Client: The target is a HAD hydrolase family protein from Eubacteriales: MSAKALFLDLDGTLLNDQKEITPGNRAAIEAALAAGHQVVITTGRPLVSAREQARRLGIPIENTVAAGDAANDLSMLRAAGVGVAMCNGTDEAKAAADAVTCRDNNHDGIAEIIEKYLVHR

The starting nanobody is: QVQLAESGGGLVQPGGSLRLSCSASGGDTLFFTMGWYRQAPGKQRELVASINLYNPFDTNYADSVKGRFTISRDNVEKRVYLEMNNLKPEDTAVYYCNAGDVKNEYWGQGTQVTVSS

Co-folded model of the target and the binder:
């Protein structure tokens, strides 16, 4: 199984409205790491582009997944092999993405992404 | 309950090398940062190096250790390493593992590094 990289934003994406990580999202991230995938968590604007991060990780851009909710995520949503907007995200984020989650940041939206694109059942 | 366990300290001659290791266990949290602080006798605890566990290119080093120390991480094992090369007597200190999640900061018990001829 080829290693993939998940790029995700913190606020509105990984963190719920109480600024916590839901147990489902935490467990899913741990499962992705155990399966040999990379998870990159950004805090606001990334220091380098998603393309450059993929290059440094040794992962083809087509094997990347990005998750985001707002305008600061547009570049990574467009650049990743699969861009996924959170359903609680802005219309701009949804328009830039290839897919939109069914679950929001409060209800394991990142776990949904990981199960669909990284760690299949 | 989060616990941090350090290892790898010891006595080494000037110019020598050591590798510190820290593992995190317990709790139901994700650590975003891990790193190392040090405290020499009579001095304040100071940052040595830190790394973002979910962005390994996001590192921070004290000026006094740049080029000599390298921090790295293993997210699967929840572990961080500090590779210390070209050690000097002024690097002598207790080295503490530090970890942070979104809300809290955690500390290890410390491991002694002594650089002496």
């Amino acid at each position: 199984m080829s290693a993939k990289a998940l790029f995700l934003d913190l606020d509105g994406t990984l963190l719920n409205d109480q600024k916590e990580i839901t147990p489902g999202n935490r467990a899913a991230i741990e499962a992705a790491l155990a399966a040999g995938h990379q998870v990159v968590i950004t805090t606001g604007r990334p220091l380098v582009s998603a393309r450059e991060q993929a290059r440094r990780l040794g992962i083809p851009i087509e094997n990347t997944v990005a998750a985001g909710d707002a305008a600061n995520d547009l570049s990574m949503l467009r650049a990743a092999g699969v861009g996924v907007a959170m359903c609680n995200g802005t219309d701009e984020a949804k328009a830039a993405a290839d897919a939109v989650t069914c679950r929001d940041n409060n209800h394991d939206g990142i776990a949904e992404i990981i199960e669909k694109y990284l760690v299949h059942r | 309950q989060v616990q941090l366990a350090e290892s790898g300290g010891g006595l080494v001659q000037p110019g020598g090398s050591l590798r510190l290791s820290c593992s995190a266990s317990g709790g139901d949290t994700l650590f975003f940062t891990m790193g190392w602080y040090r405290q020499a006798p009579g001095k304040q605890r100071e940052l040595v190096a830190s790394i973002n566990l979910y962005n390994p290119f996001d590192t921070n080093y004290a000026d006094s250790v740049k080029g000599r120390f390298t921090i790295s991480r293993d997210n699967v094992e929840k572990r961080v390493y500090l590779e210390m090369n070209n050690l000097k007597p002024e690097d002598t200190a207790v080295y503490y593992c530090n970890a942070g999640d979104v809300k809290n900061e955690y500390w290890g018990q410390g491991t002694q590094v002594t650089v002496s001829s």

Consultant: Every structure and outcome here is computed, with no measured affinity behind it.

Client: Numbering each chain sequentially, how would the binder fare with F32L in CDR1 and Y54F in CDR2?

Consultant: Likely better than the starting design. Position 54 keeps its backbone hydrogen bond with target I41 and its packing on V39 and I41, and adds target I29 and L33. Losing the hydroxyl plausibly suits that greasy patch. L32 gives up F32's contacts with target L10 and I21 and only grazes I41, while binder V102 gains target L15 and I21. Neither edit can take sole credit, but both enter the template, our best design so far.

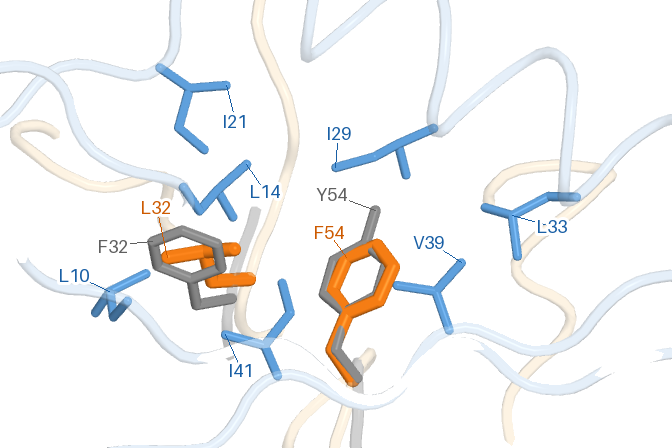
Y54F and F32L near target I21, I29, L33, V39 and I41, with old side chains gray, new ones orange and target residues blue. Only one of the repeated predictions is pictured each time, with dashes for its possible hydrogen bonds; the text follows the consensus of the predictions, so the two can differ.

Client: Do D28E and L30W, both in CDR1, reduce affinity?

Consultant: Yes, they are predicted to reduce it. E28 hydrogen-bonds through the backbone to target R26, and W30 adds target E30 to the leucine's partners, I21, R26 and I29. Binder N52 and N55 gain hydrogen bonds, but binder K78 loses its salt bridge to target E30, and F54 loses target V39. The bulky indole may disturb its neighbours.

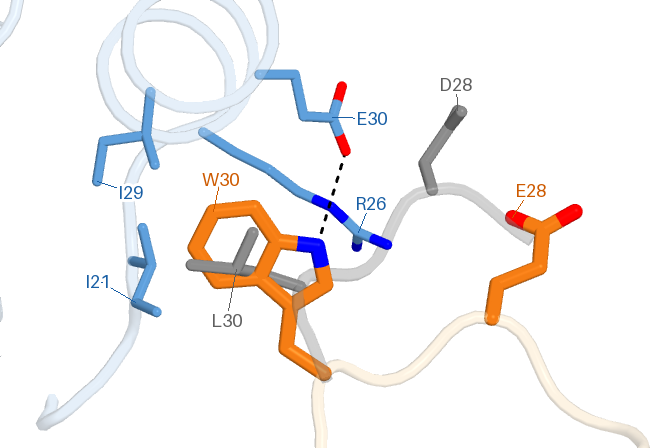
L30W and D28E beside target I21, R26, I29 and E30.

Client: Could T29Y with F54K cost the binder some grip?

Consultant: Yes, the predicted grip loosens sharply, and no reliable binding pose emerges. T29 only skims target R26 and E30, whereas F54 sits among hydrophobic side chains. Burying a charge there is the likelier problem, though the edits aren't separated.

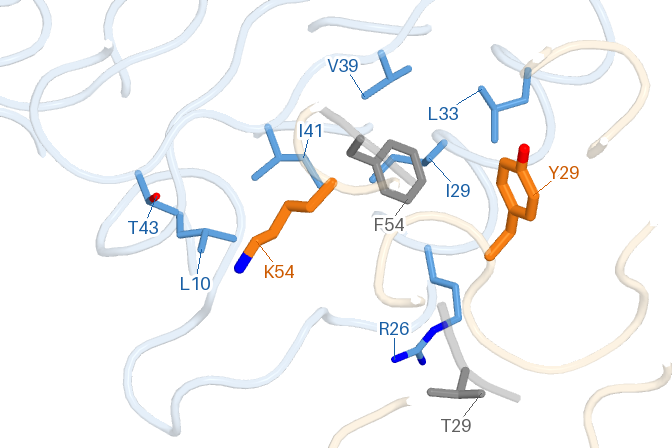
F54K and T29Y with target R26, I29, L33, V39 and I41.

Client: Does L32Q give better affinity than the template has?

Consultant: No, far poorer predicted affinity, and the binder can't be placed with confidence. L32's faint contact with target I41 hardly explains that. Perhaps a nonpolar side chain here supports the binding loops.

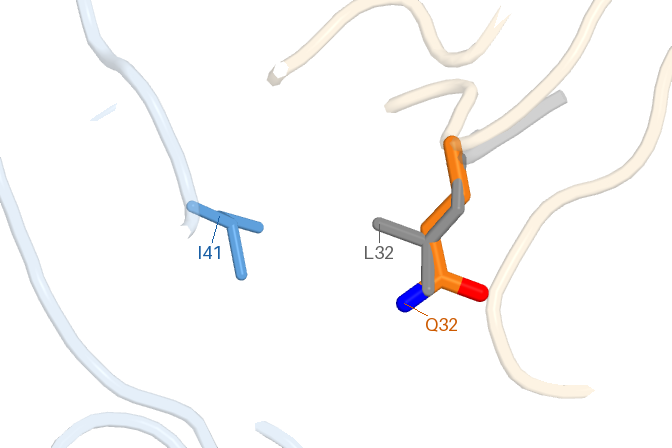
L32Q near target I41.

Client: Is the F31I variant, in CDR1, going to bind worse?

Consultant: No, it is expected to bind far better, and becomes the template. Neither residue holds a lasting target contact. Elsewhere, binder N52 gains a hydrogen bond to the backbone of target I41, and N55 one to target Q53. The smaller, branched side chain may let the loops settle, but those bonds also appear in the weaker D28E/L30W design, so they can't be the whole explanation.

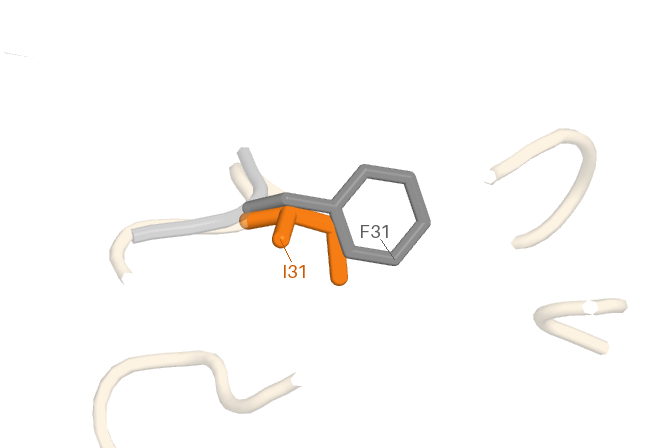
F31I, with no target residue close enough to draw.

Client: What is your verdict on L32N: help, hindrance or neither?

Consultant: A major predicted hindrance. N32 loses the light touch on target I41, the N52 and N55 hydrogen bonds vanish, and binder V102 leaves target I21. Asparagine is close to leucine in size, which points to polarity as the trouble.

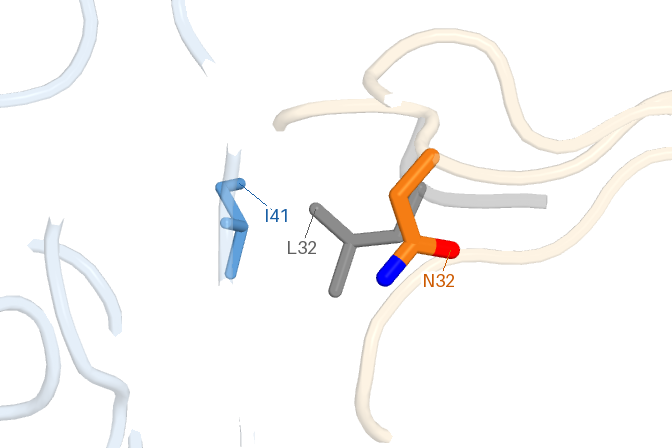
L32N near target I41.

Client: How would a binder carrying L32R fare?

Consultant: Likely far worse than the template. Arginine brushes target L10 and T43 instead of I41. The same hydrogen bonds go, along with N55's packing on target V40. Glutamine, asparagine and arginine all suggest that position 32 needs to stay hydrophobic.

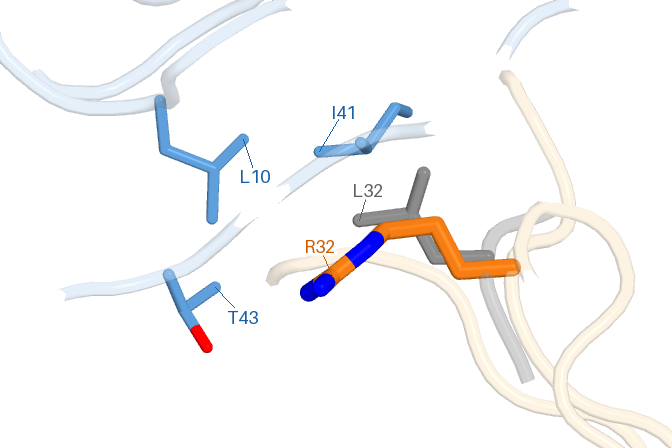
L32R with target L10, I41 and T43.

Client: Do L53M in CDR2 and G100K in CDR3 reduce affinity?

Consultant: No, they are predicted to raise it, and both join the template. Neither position touches the target consistently, before or after, so the contacts leave this gain unexplained.

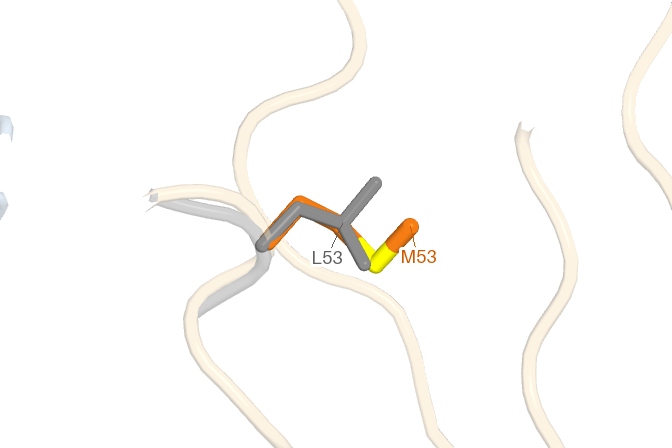
L53M, with no target residue within drawing range.

Client: Could D58Y in CDR2 and V102Y in CDR3 cost some grip?

Consultant: Yes, the modelled grip loosens greatly. D58 packs against target R45 and pairs with its charge; neutral Y58 merely grazes target L47. Y102 keeps target L15 but trades I21 for K19, and the N52 and N55 hydrogen bonds disappear. The lost salt bridge and the extra bulk could both contribute.

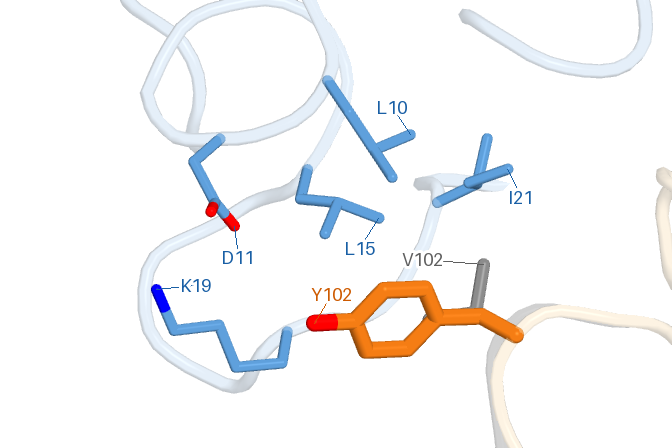
V102Y among target L15, K19 and I21.

Client: Do D28H and F54T give better affinity?

Consultant: No, much poorer predicted affinity, with no dependable pose. D28 has only a marginal contact with target R26, so I suspect F54T more: small, polar threonine is unlikely to cover the ring's hydrophobic patch.

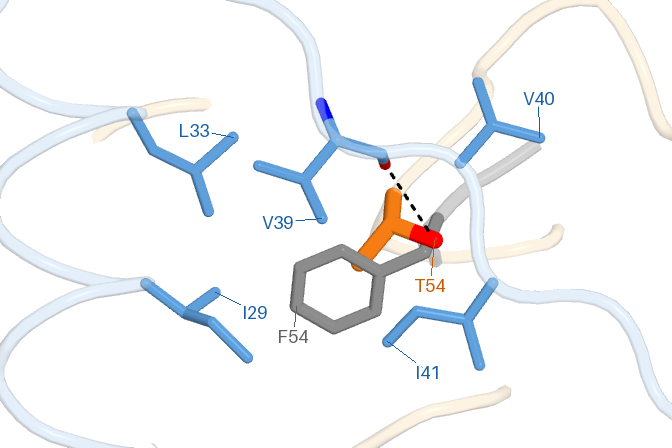
F54T with target I29, L33, V39, V40 and I41.

Client: Is the variant with N55F in CDR2 and K103T in CDR3 going to bind worse?

Consultant: Yes, worse in the prediction. F55 packs on target V40 and Q53 but cannot keep asparagine's hydrogen bond to Q53. T103 loses the lysine's salt bridge to target E20 and its hydrogen bond to the backbone of target Q18. The added packing apparently doesn't repay these polar losses.

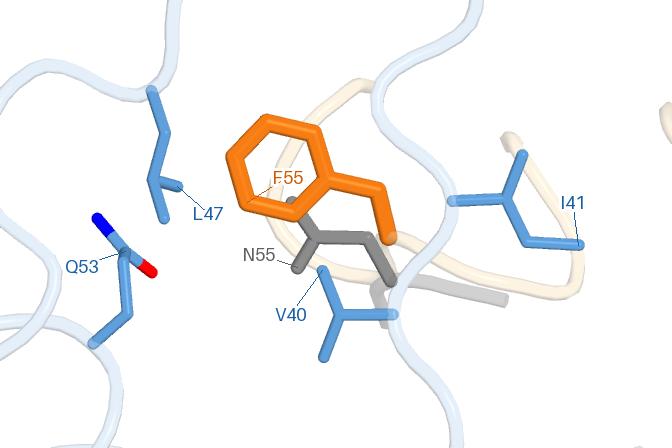
N55F beside target V40, I41, L47 and Q53.

Client: Is D28N a help, a hindrance or neither?

Consultant: Neither, really, as computed, so the template stays. Both side chains just skim target R26, and binder K103 adds packing on target E20. The charge at 28 seems dispensable.

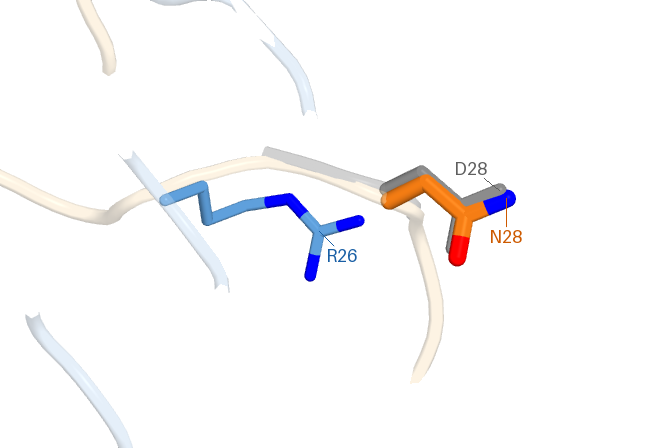
D28N next to target R26.

Client: How would F57W in CDR2 fare together with V102Y?

Consultant: Likely far worse than the template. W57 retains target R56 and L57 and adds Q53. However, Y102 again swaps target I21 for K19, and the N52 and N55 hydrogen bonds are lost. That echoes the earlier V102Y design, casting suspicion on the tyrosine without clearing the tryptophan.

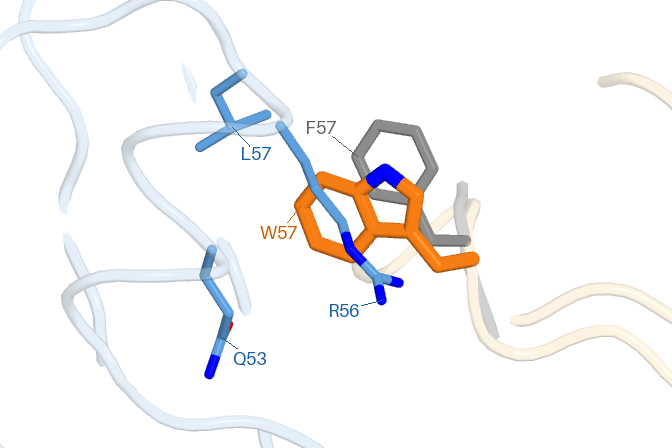
F57W against target Q53, R56 and L57.

Client: Does T59W in CDR2, paired with V102Y, reduce affinity?

Consultant: Yes, predicted affinity falls. W59 loses T59's backbone hydrogen bond to target R45. Here Y102 keeps target L15 and I21 and adds K19 and E20, while binder D28 gains a salt bridge to target R26, so extra contacts don't guarantee improvement. Every V102Y design fares worse, though each carries another edit.

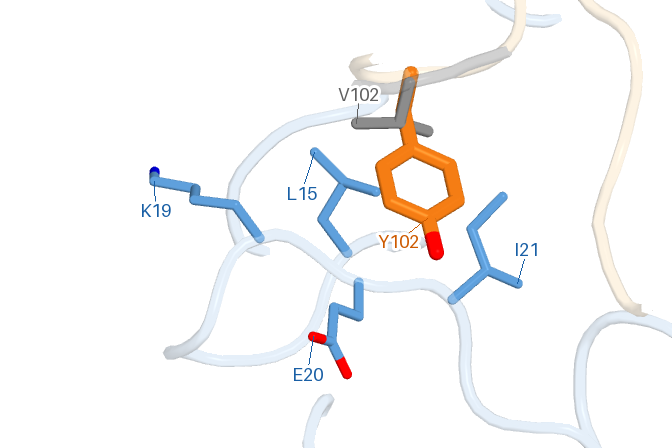
V102Y with target L15, K19, E20 and I21.

Client: Could T29Q cost the binder some grip?

Consultant: No, the predicted grip stays about as before, and the template is unchanged. Where threonine grazes target R26, the longer glutamine packs on target E20 and I21 and hydrogen-bonds to I21's backbone. The cost of ordering and desolvating a flexible polar side chain may cancel the benefit.

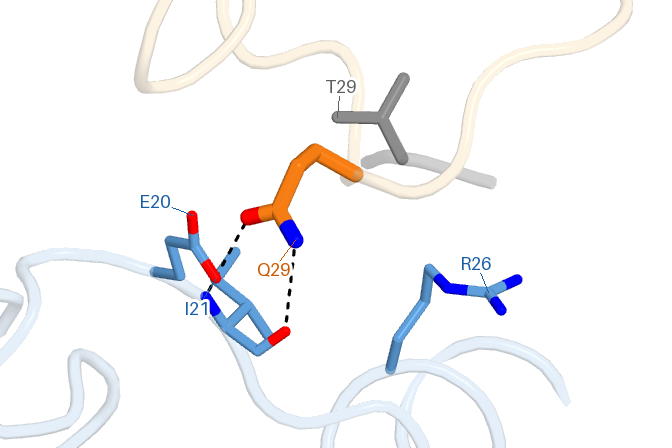
T29Q near target E20, I21 and R26.

Client: Does F54G give better affinity than the template has?

Consultant: No, far poorer predicted affinity. Glycine makes only glancing contact with target V39 and V40. The packing on target I29, L33 and I41 goes, as does the backbone hydrogen bond with I41. As a lone edit, this is the clearest evidence that the ring anchors the interface.

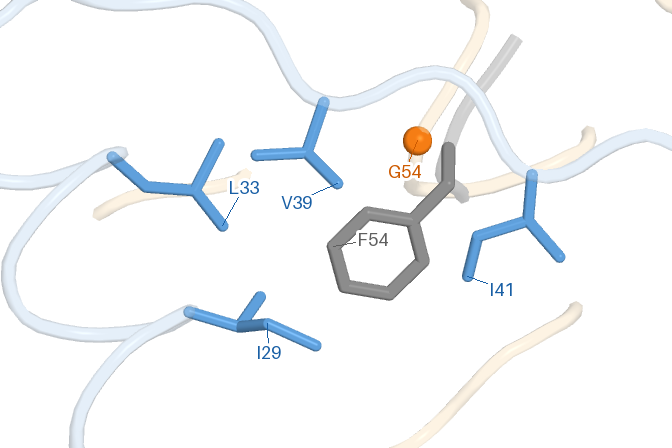
F54G with target I29, L33, V39 and I41.

Client: Which design is best overall?

Consultant: The template carrying F31I, F32L, L53M, Y54F and G100K. It is predicted to bind far better than the start, with a confidently modelled interface: QVQLAESGGGLVQPGGSLRLSCSASGGDTLILTMGWYRQAPGKQRELVASINMFNPFDTNYADSVKGRFTISRDNVEKRVYLEMNNLKPEDTAVYYCNAKDVKNEYWGQGTQVTVSS

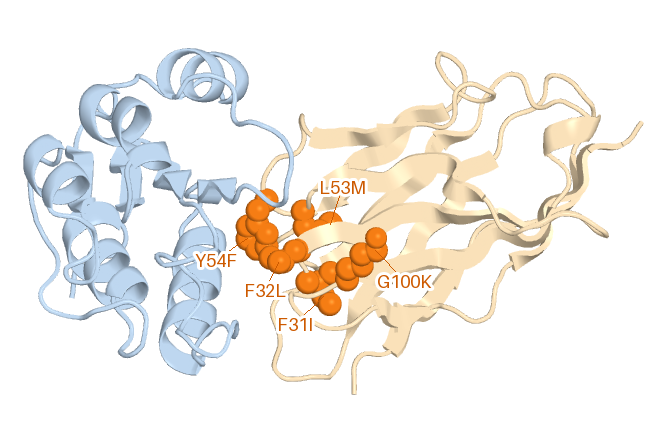
The whole final complex, with the target pale blue, the binder pale orange and side chains that differ from the start as orange spheres.

Client: What does this target want from a binder?

Consultant: The predictions favor phenylalanine at binder position 54, filling the patch formed by target I29, L33, V39 and I41 and pairing backbones with I41. Around it, they favor moderately sized hydrophobic residues: L30 on target I21, R26 and I29, F57 on target R56 and L57, and V102 on target L15 and I21.

The favored design also has matched polar partners: binder N52 with target I41 and T43, N55 with target Q53, D58, T59 and N60 with target R45, K78 with target E30, and K103 with target Q18 and E20. Binder I31 and a hydrophobic residue at 32 matter despite scant contact, while 28 and 29 tolerate asparagine and glutamine respectively.

The predictions argue against polar or charged residues at 32 and against losing the ring at 54. More tentatively, since those edits come in pairs, they discourage larger aromatics at 30, 57 and 102, and giving up the polar contacts at 55, 58, 59 and 103.